# Side-chain substitutions in a nanobody against a Spo0A C-terminal domain

A helical surface that mixes aliphatic and aromatic side chains with charged ones poses a double problem: a binder must cover the nonpolar groups closely without stranding a charge away from water. The surface studied here belonged to the sporulation initiation factor Spo0A C-terminal domain-containing protein from Eubacteriales, and the binder was a nanobody (VHH). All structures were predicted, and every verdict on binding was computed from them rather than measured.

Target sequence: MRKIKFEEMMRAIGQREGISASEVEREIQLAIDLGFNNRDEKVKAEWAKIPFKGERPTPQEVIEYMCKKLR

Starting nanobody: QVQLVESGGGVVQAGGSLRLSCAASGSISRLRRLAWYRQAPGNVRRLVAAIYAVLGMTNYEDSVRGRFTISRDNAENTVSLQMNSLKPEDTAIYYCNVDPSFLGFGGEDSSWGQGTQVTVSS

Predicted structure:
């Protein structure tokens, strides 16, 4: 997913939900962190399938994975 | 923690339709995965449909694709499952699910309803 398409998505969601694009991105990251740091081994195994750089998956990385997987 | 109540189950002839609804008693983040699962007698609970409404994305079990539609109503704080062209194989207890993680894999942190029975007779 191109970065500009991701940013447009965050703005569109924010307009629809009445919050800023950065608030949307932050809330998605919080929900990602909840799943990524889950102690349940089945949940951990699913999150391990998601490619990411750095210490944790970002919203853009997770959404890119979803677009490939759920088409 | 969210309390979930399913409704709309019942007995229907094959080929018929039913609409299930799930009402949430607490606030549901619009960024969370909402889903319907079902459990037939003697089987494990399996995903039927999931919606990531804020992203405009859905996922369906192959056997229901094209017949079932999951939808979310933010104003009513509900998630629904429209079930068309019902078959006896669709007979099961249907459960509403809200998962706090973004992708939602049905772990211990999920919230579940009590279930609603759907019975499809031939």
């Amino acid at each position: 997913m191109r970065k500009i398409k991701f940013e447009e998505m965050m703005r569109a969601i924010g307009q629809r939900e009445g919050i800023s694009a950065s608030e949307v991105e932050r809330e998605i990251q919080l929900a990602i962190d909840l799943g990524f740091n889950n102690r349940d081994e089945k949940v951990k195994a699913e999150w391990a399938k998601i490619p990411f750089k750095g210490e944790r998956p970002t919203p853009q990385e997770v959404i890119e994975y979803m677009c490939k997987k759920l088409r | 923690q969210v309390q979930l109540v399913e409704s709309g189950g019942g007995v229907v002839q094959a080929g018929g339709s039913l609409r299930l609804s799930c009402a949430a008693s607490g606030s549901i983040s619009r960024l969370r995965r909402l889903a319907w699962y079902r459990q037939a007698p003697g089987n494990v609970r399996r995903l039927v449909a999931a919606i990531y409404a804020v992203l405009g994305m859905t996922n369906y079990e192959d056997s229901v694709r094209g017949r079932f539609t999951i939808s979310r109503d933010n104003a009513e704080n509900t998630v629904s499952l429209q079930m068309n062209s019902l078959k006896p194989e669709d007979t099961a207890i249907y459960y509403c699910n809200v998962d706090p993680s973004f992708l939602g894999f049905g772990g211990e942190d999920s919230s579940w309803g009590q279930g609603t029975q759907v019975t499809v007779s031939s």

Residues were numbered sequentially along each chain, not by an antibody scheme. Each design was made from, and compared with, the best one so far, called the parent.

## T58→M/P100→Y

In the starting nanobody, T58 of CDR2 grazed target L70, and P100 of CDR3 rested on target L34. Replacing both was predicted to weaken binding. No reliable pose emerged, although losing proline's backbone constraint may have unsettled CDR3.

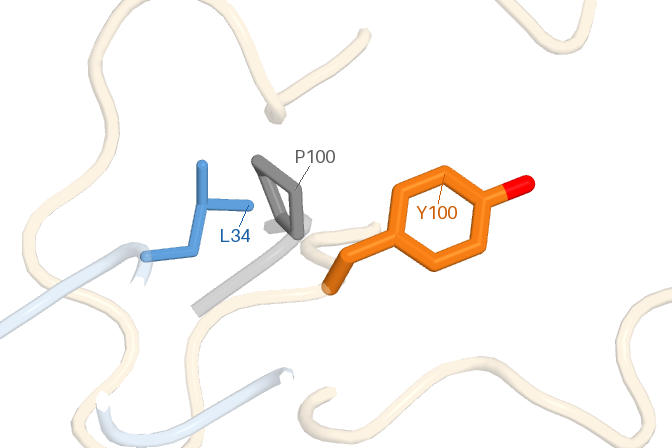
P100→Y overlaid on the parent's pose near target L34, with the old side chain gray, the new one orange and target residues blue. Throughout, dashed lines are the polar contacts of just the one model drawn; only those that persist from model to model count as bonds in the text.

## Y52→Q/V54→K

Binder Y52 lay against target M66 and L70, while V54 touched target I13 and made a backbone hydrogen bond to R16. With glutamine and lysine there, the design came out behind in the prediction. Its placement was uncertain, but polar groups plausibly suited these nonpolar partners badly.

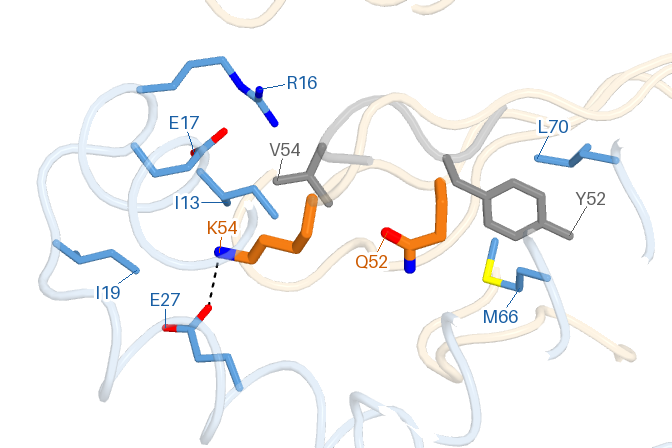
V54→K and Y52→Q with target I13, R16, M66 and L70.

## Y52→V/E108→T

Valine replaced the binder's ring on target M66 and L70, and threonine replaced E108, which sat near the like-charged target D40. The result was a poorer predicted binder, without a dependable pose. Any relief of repulsion may have been outweighed by the loss of aromatic surface.

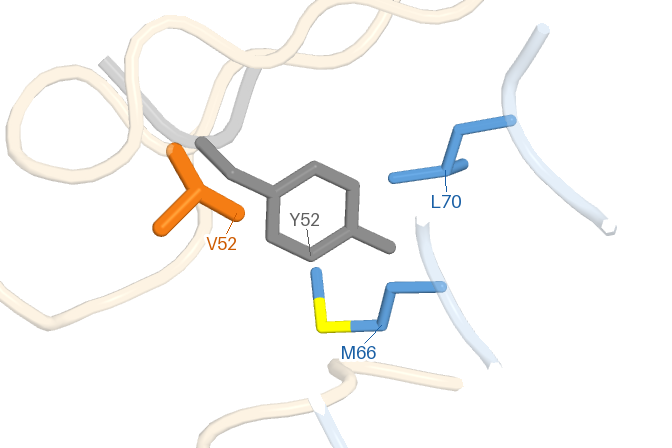
Y52→V beside target M66 and L70.

## V54→M/F102→L

Binder V54 contacted target I13 and R16; F102 packed among target I28, A31, I32, V62, I63 and M66, bonding backbone to backbone with A31. These substitutions were predicted to strengthen binding, and the design became the parent.

M54 kept valine's contacts and reached target V24 and E27. L102 retained the backbone bond but packed only on A31 and I32, and binder M57 left target L70. Methionine's reach may have compensated for these losses, though neither substitution was tested alone.

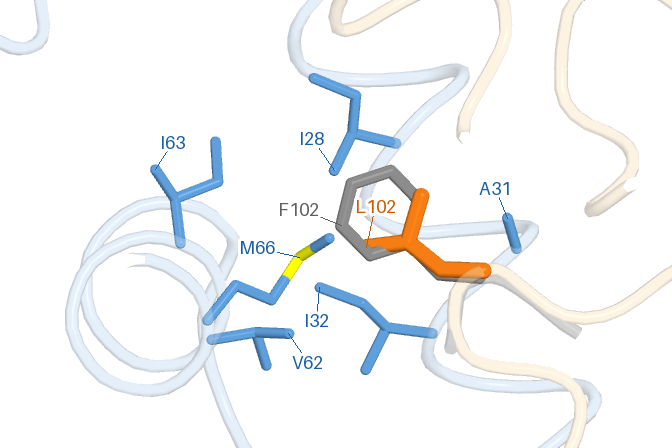
F102→L among target I28, A31, I32, V62, I63 and M66.

## Y52→L/L103→W

Leucine replaced binder Y52 over target M66 and L70, and tryptophan replaced L103, which nestled against target W47, V62 and M66. This pair was expected to reduce affinity sharply. The complex could not be modelled with confidence; an indole may have been too bulky at 103, or leucine a poor substitute for the ring at 52.

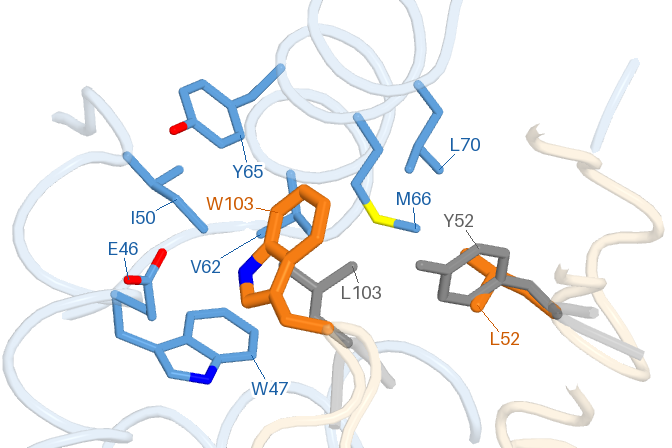
L103→W and Y52→L with target W47, V62, M66 and L70.

## L55→S/S101→N

The parent's L55 packed on target M9, I28, I63 and M66, and its S101 on target L34. Serine and asparagine were predicted to be strongly deleterious. No trustworthy pose was found, but a small hydroxyl side chain at 55 would probably have left that hydrophobic patch uncovered.

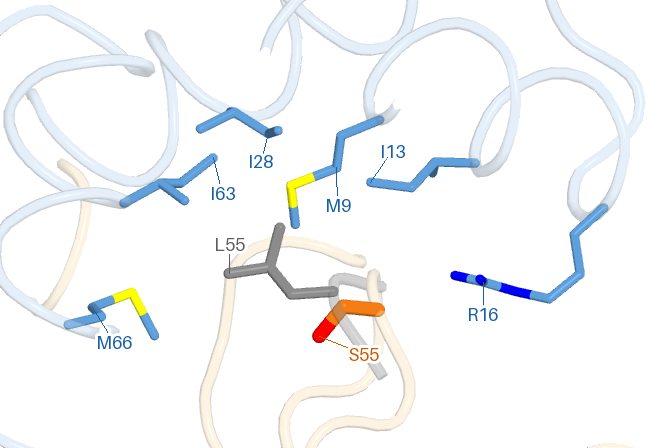
L55→S overlaid on the parent's pose near target M9, I28, I63 and M66.

## R30→K/L102→Y

R30 of CDR1 formed a salt bridge with target E17, while binder L102 sat on target A31 and I32. The lysine and tyrosine variant fell far behind in the prediction and had no convincing pose. Since lysine kept the charge and phenylalanine had fitted at 102, a buried tyrosine hydroxyl was one possible cause.

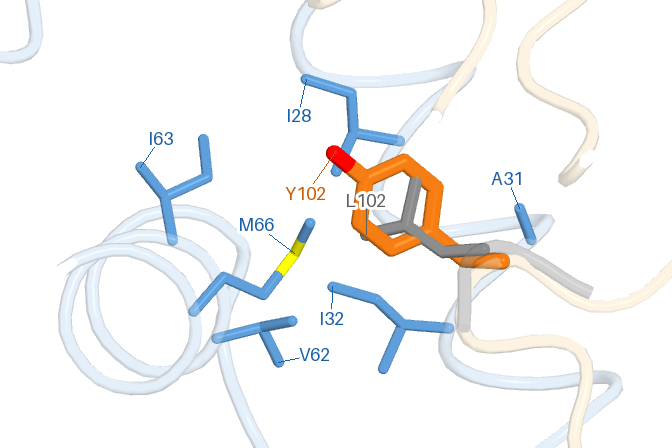
L102→Y with target I28, A31, I32, V62, I63 and M66.

## L55→I/L103→H

Binder L55 and L103 both touched target M66, the former also M9, I28 and I63, the latter W47 and V62. Isoleucine and histidine made a poorer predicted binder.

I55 held only I63, and H103 met W47 and Y65. Binder R30 gained a salt bridge to target E27 and M57 regained L70, but these apparently did not repay the thinner hydrophobic packing.

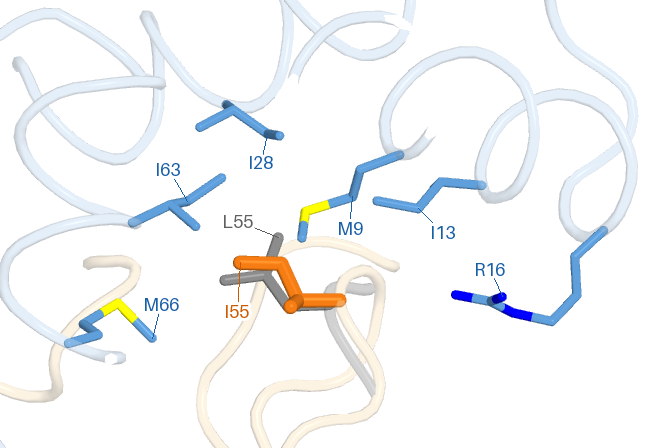
L55→I near target M9, I28, I63 and M66.

## N59→R/F105→W

Binder N59 leaned on target L70, and F105 on target V43, E46 and W47. Enlarging both was predicted to weaken binding.

R59 still touched L70, and W105 added I50 to phenylalanine's partners, while binder S101 lost target L34. The contacts gave no clear explanation for the decline.

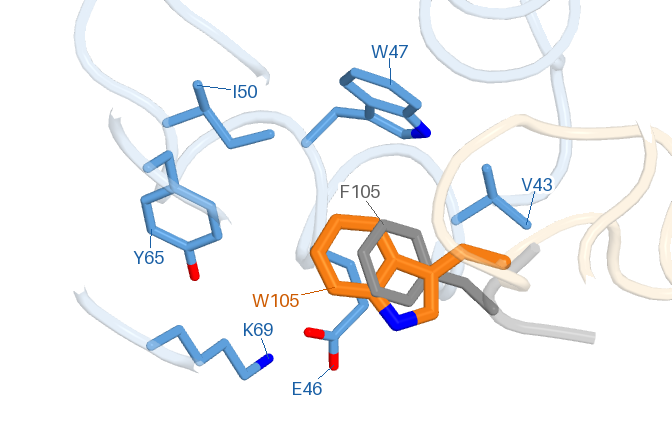
F105→W beside target V43, E46, W47 and I50.

## L31→Y/T58→L

Tyrosine replaced binder L31, which packed on target E27, and leucine replaced T58 at the fringe of target L70. Predicted affinity dropped steeply, and the pose was unresolved. Both designs that removed T58 had fared badly, perhaps because its β-branched side chain supported the local fold.

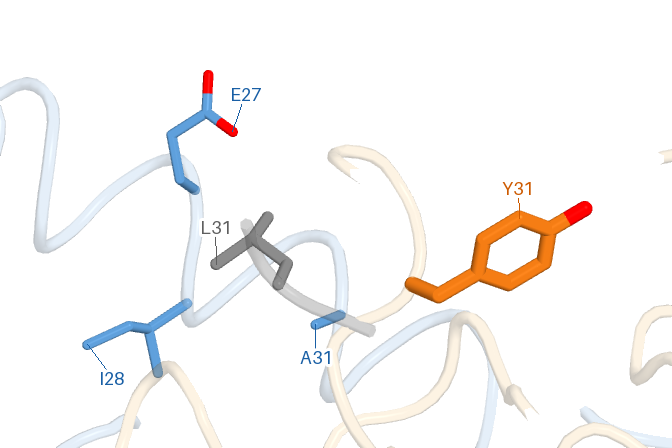
L31→Y overlaid on the parent's pose near target E27, I28 and A31.

## Y52→K/G107→I

Binder Y52 covered target M66 and L70, whereas G107 only brushed target D40 and V43. Introducing lysine and isoleucine gave a much poorer predicted binder, with no credible pose. A charge would be unwelcome on that nonpolar patch, and β-branching might have strained CDR3.

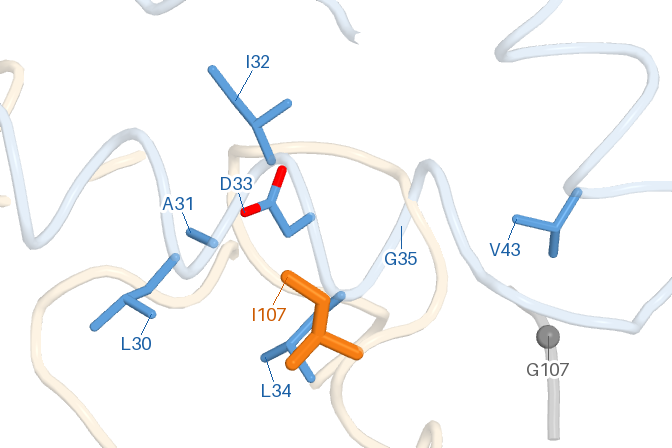
G107→I with target A31, I32, L34, G35 and V43.

## L31→Y/S101→E

Binder L31, on target E27, again became tyrosine, now with glutamate replacing S101, on target L34. This combination was expected to enhance affinity and was carried forward.

Y31 made no stable contact with the target. E101 packed on target L34 and G35 and hydrogen-bonded to W47, presumably accepting the indole NH. That bond was a plausible source of the gain, and the tolerance of Y31 here cast further suspicion on T58→L.

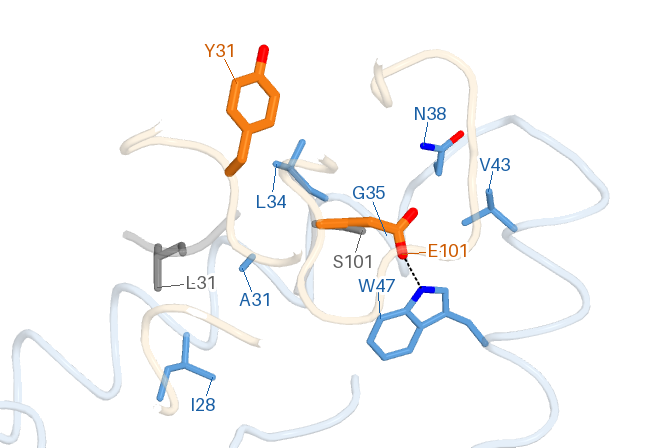
S101→E and L31→Y with target A31, L34, G35 and W47.

## R33→Y/L103→M

Binder R33 had no lasting target contact, while L103 packed on target W47, V62 and M66. With tyrosine and methionine, the design came out ahead in the prediction and became the parent.

Y33 also stayed off the target, and M103 kept leucine's partners. Binder M54, M57 and E101 gained target A31, M9 and N38, respectively. Lost were M54's backbone bond to target R16, binder R32's salt bridge to target E27 and P100's packing on L34. Flexible methionine may have let the loops settle better, but the contacts did not establish a cause.

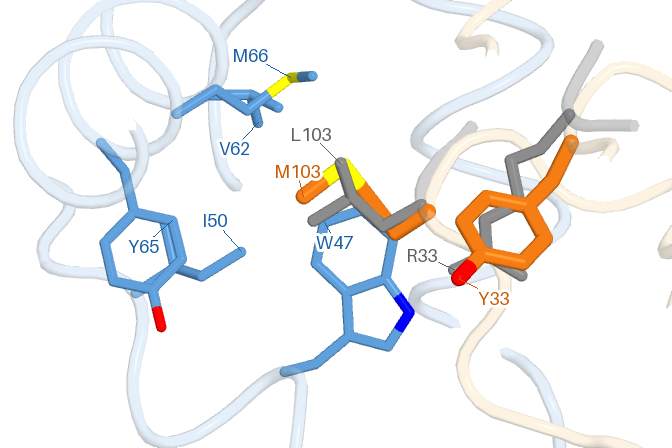
L103→M and R33→Y with target W47, V62 and M66.

## M54→Y/N59→V

In this parent, M54 lay across target E27, I28 and A31, and N59 touched target L70. Tyrosine and valine were predicted to weaken binding greatly.

Y54 restored the backbone bond to target R16 and packed on E17 and I28, leaving E27 and A31. V59 stayed on L70, and binder E101 lost target N38. The rigid ring may have fitted less well than methionine, or the amide at 59 may have mattered.

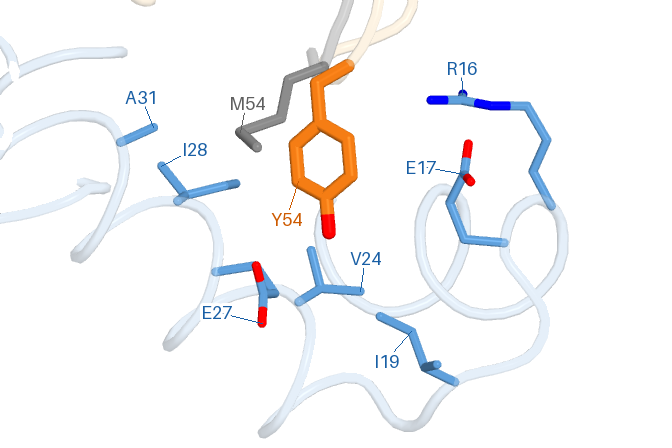
M54→Y among target R16, E17, E27, I28 and A31.

## L55→Y/G107→Q

Binder L55 packed on target I28, I63 and M66, and G107 skimmed target N38, D40 and V43. Tyrosine and glutamine were predicted to be beneficial, and both were retained.

The pose shifted. Y55 spread across target I13, E17, I19, V24, E27 and I28, with a backbone hydrogen bond to R16, and Q107 made one to target K42. Binder M54 exchanged target E27 and A31 for M66, M57 reached target I63, and framework L47 met target L70, while E101 left G35. Tyrosine probably suited this mixed patch by combining a nonpolar ring with a polar tip, while the methionines covered leucine's former partners.

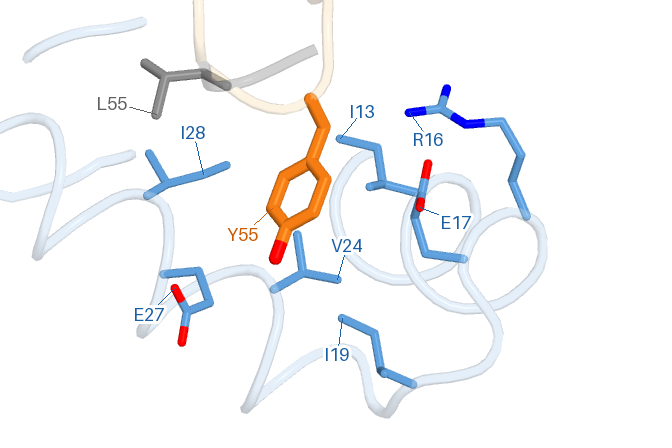
L55→Y with target I13, R16, E17, I19, V24, E27 and I28, the old binder overlaid on the new pose.

## R32→S/F105→L

Binder R32 made only glancing contact with target L34, whereas F105 packed on target V43, E46, W47 and I50 and made a backbone hydrogen bond to K42. Shortening both was expected to reduce affinity severely. No pose could be trusted, but leucine would likely have covered less of this surface than the ring did.

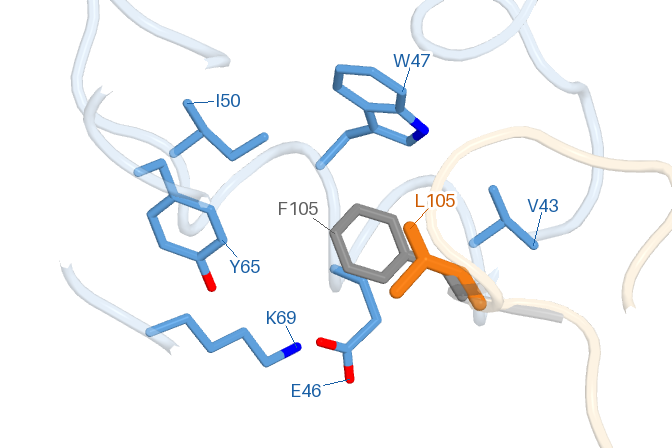
F105→L overlaid on the parent's pose near target V43, E46, W47 and I50.

## Y55→V/M103→L

Valine replaced binder Y55, which spanned the target patch from I13 to I28, and M103, on target W47, V62 and M66, reverted to leucine. The prediction placed this design well behind the parent.

The pose moved, with V55 on target I13, I28, I63 and M66, while L103 kept methionine's partners and added Y65. Binder M54 returned from M66 to E27 and A31, M57 traded I63 for C67, and framework D62 lost its backbone bond with target L70. Valine seemed too short to sustain the arrangement seen with tyrosine.

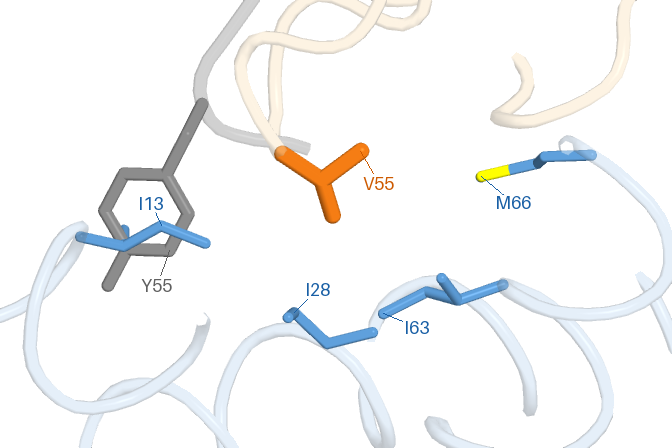
Y55→V near target I13, I28, I63 and M66, the old binder overlaid on the new pose.

## A53→Y/N59→W

Binder A53 scarcely reached target A31, and N59 packed on target L70 while hydrogen-bonding to the backbone of M66. Aromatic residues at both positions were predicted to be highly deleterious.

In a shifted pose, Y53 packed on target V24, E27 and I28, and W59 kept L70 without the hydrogen bond. Binder E101 gained target L34, G35 and N38, but M54 lost I28 and M66, and L47 lost L70. The added bulk may have pushed CDR2 out of position.

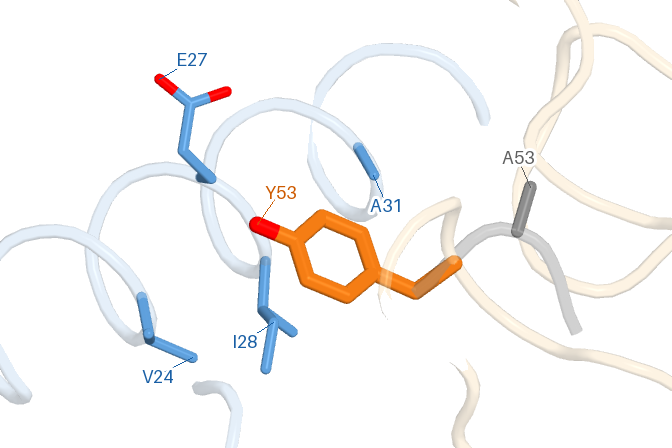
A53→Y beside target V24, E27, I28 and A31.

## What the target wants from a binder

The best design was the one that introduced L55→Y/G107→Q. It carried L31→Y/R33→Y/V54→M/L55→Y/S101→E/F102→L/L103→M/G107→Q and was a far better predicted binder than the start, with a confidently modelled interface.

Final nanobody: QVQLVESGGGVVQAGGSLRLSCAASGSISRYRYLAWYRQAPGNVRRLVAAIYAMYGMTNYEDSVRGRFTISRDNAENTVSLQMNSLKPEDTAIYYCNVDPELMGFGQEDSSWGQGTQVTVSS

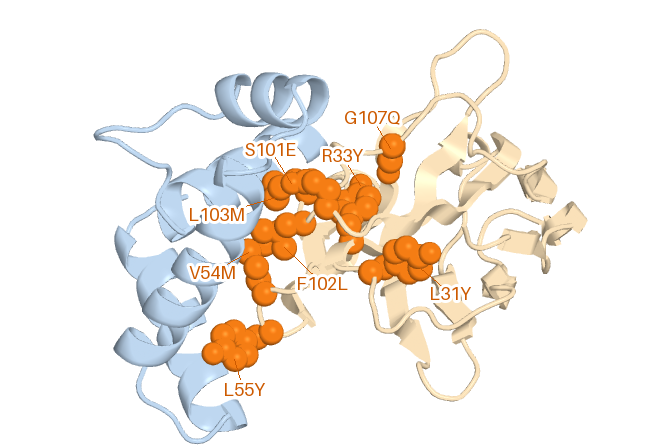
The final complex, with the target pale blue, the binder pale orange and side chains that differ from the start as orange spheres.

Because substitutions came in pairs, preferences at single positions remained inferences. In CDR2, the predictions favored tyrosine at 52 on target M66, tyrosine at 55 between target I13 and I28, and flexible methionines at 54 and 57 over target M9, I28, I63 and M66. Binder N59 supplied an amide for the backbone of M66, while framework L47 and D62 held the target's end at L70 and R71.

In CDR3, the predictions favored residues that surrounded target W47: glutamate at 101 as a hydrogen-bond acceptor, medium-sized nonpolar leucine and methionine at 102 and 103, and phenylalanine at 105. The backbones of binder F105 and Q107 bonded to target K42.

The predictions disfavored designs that removed Y52, T58, N59 or F105, put small or β-branched residues at 55, or placed rings at 53, 54 or 103. Overall, they favored close nonpolar packing supported by well-placed hydrogen bonds, and extra bulk alone was no assurance of stronger predicted binding.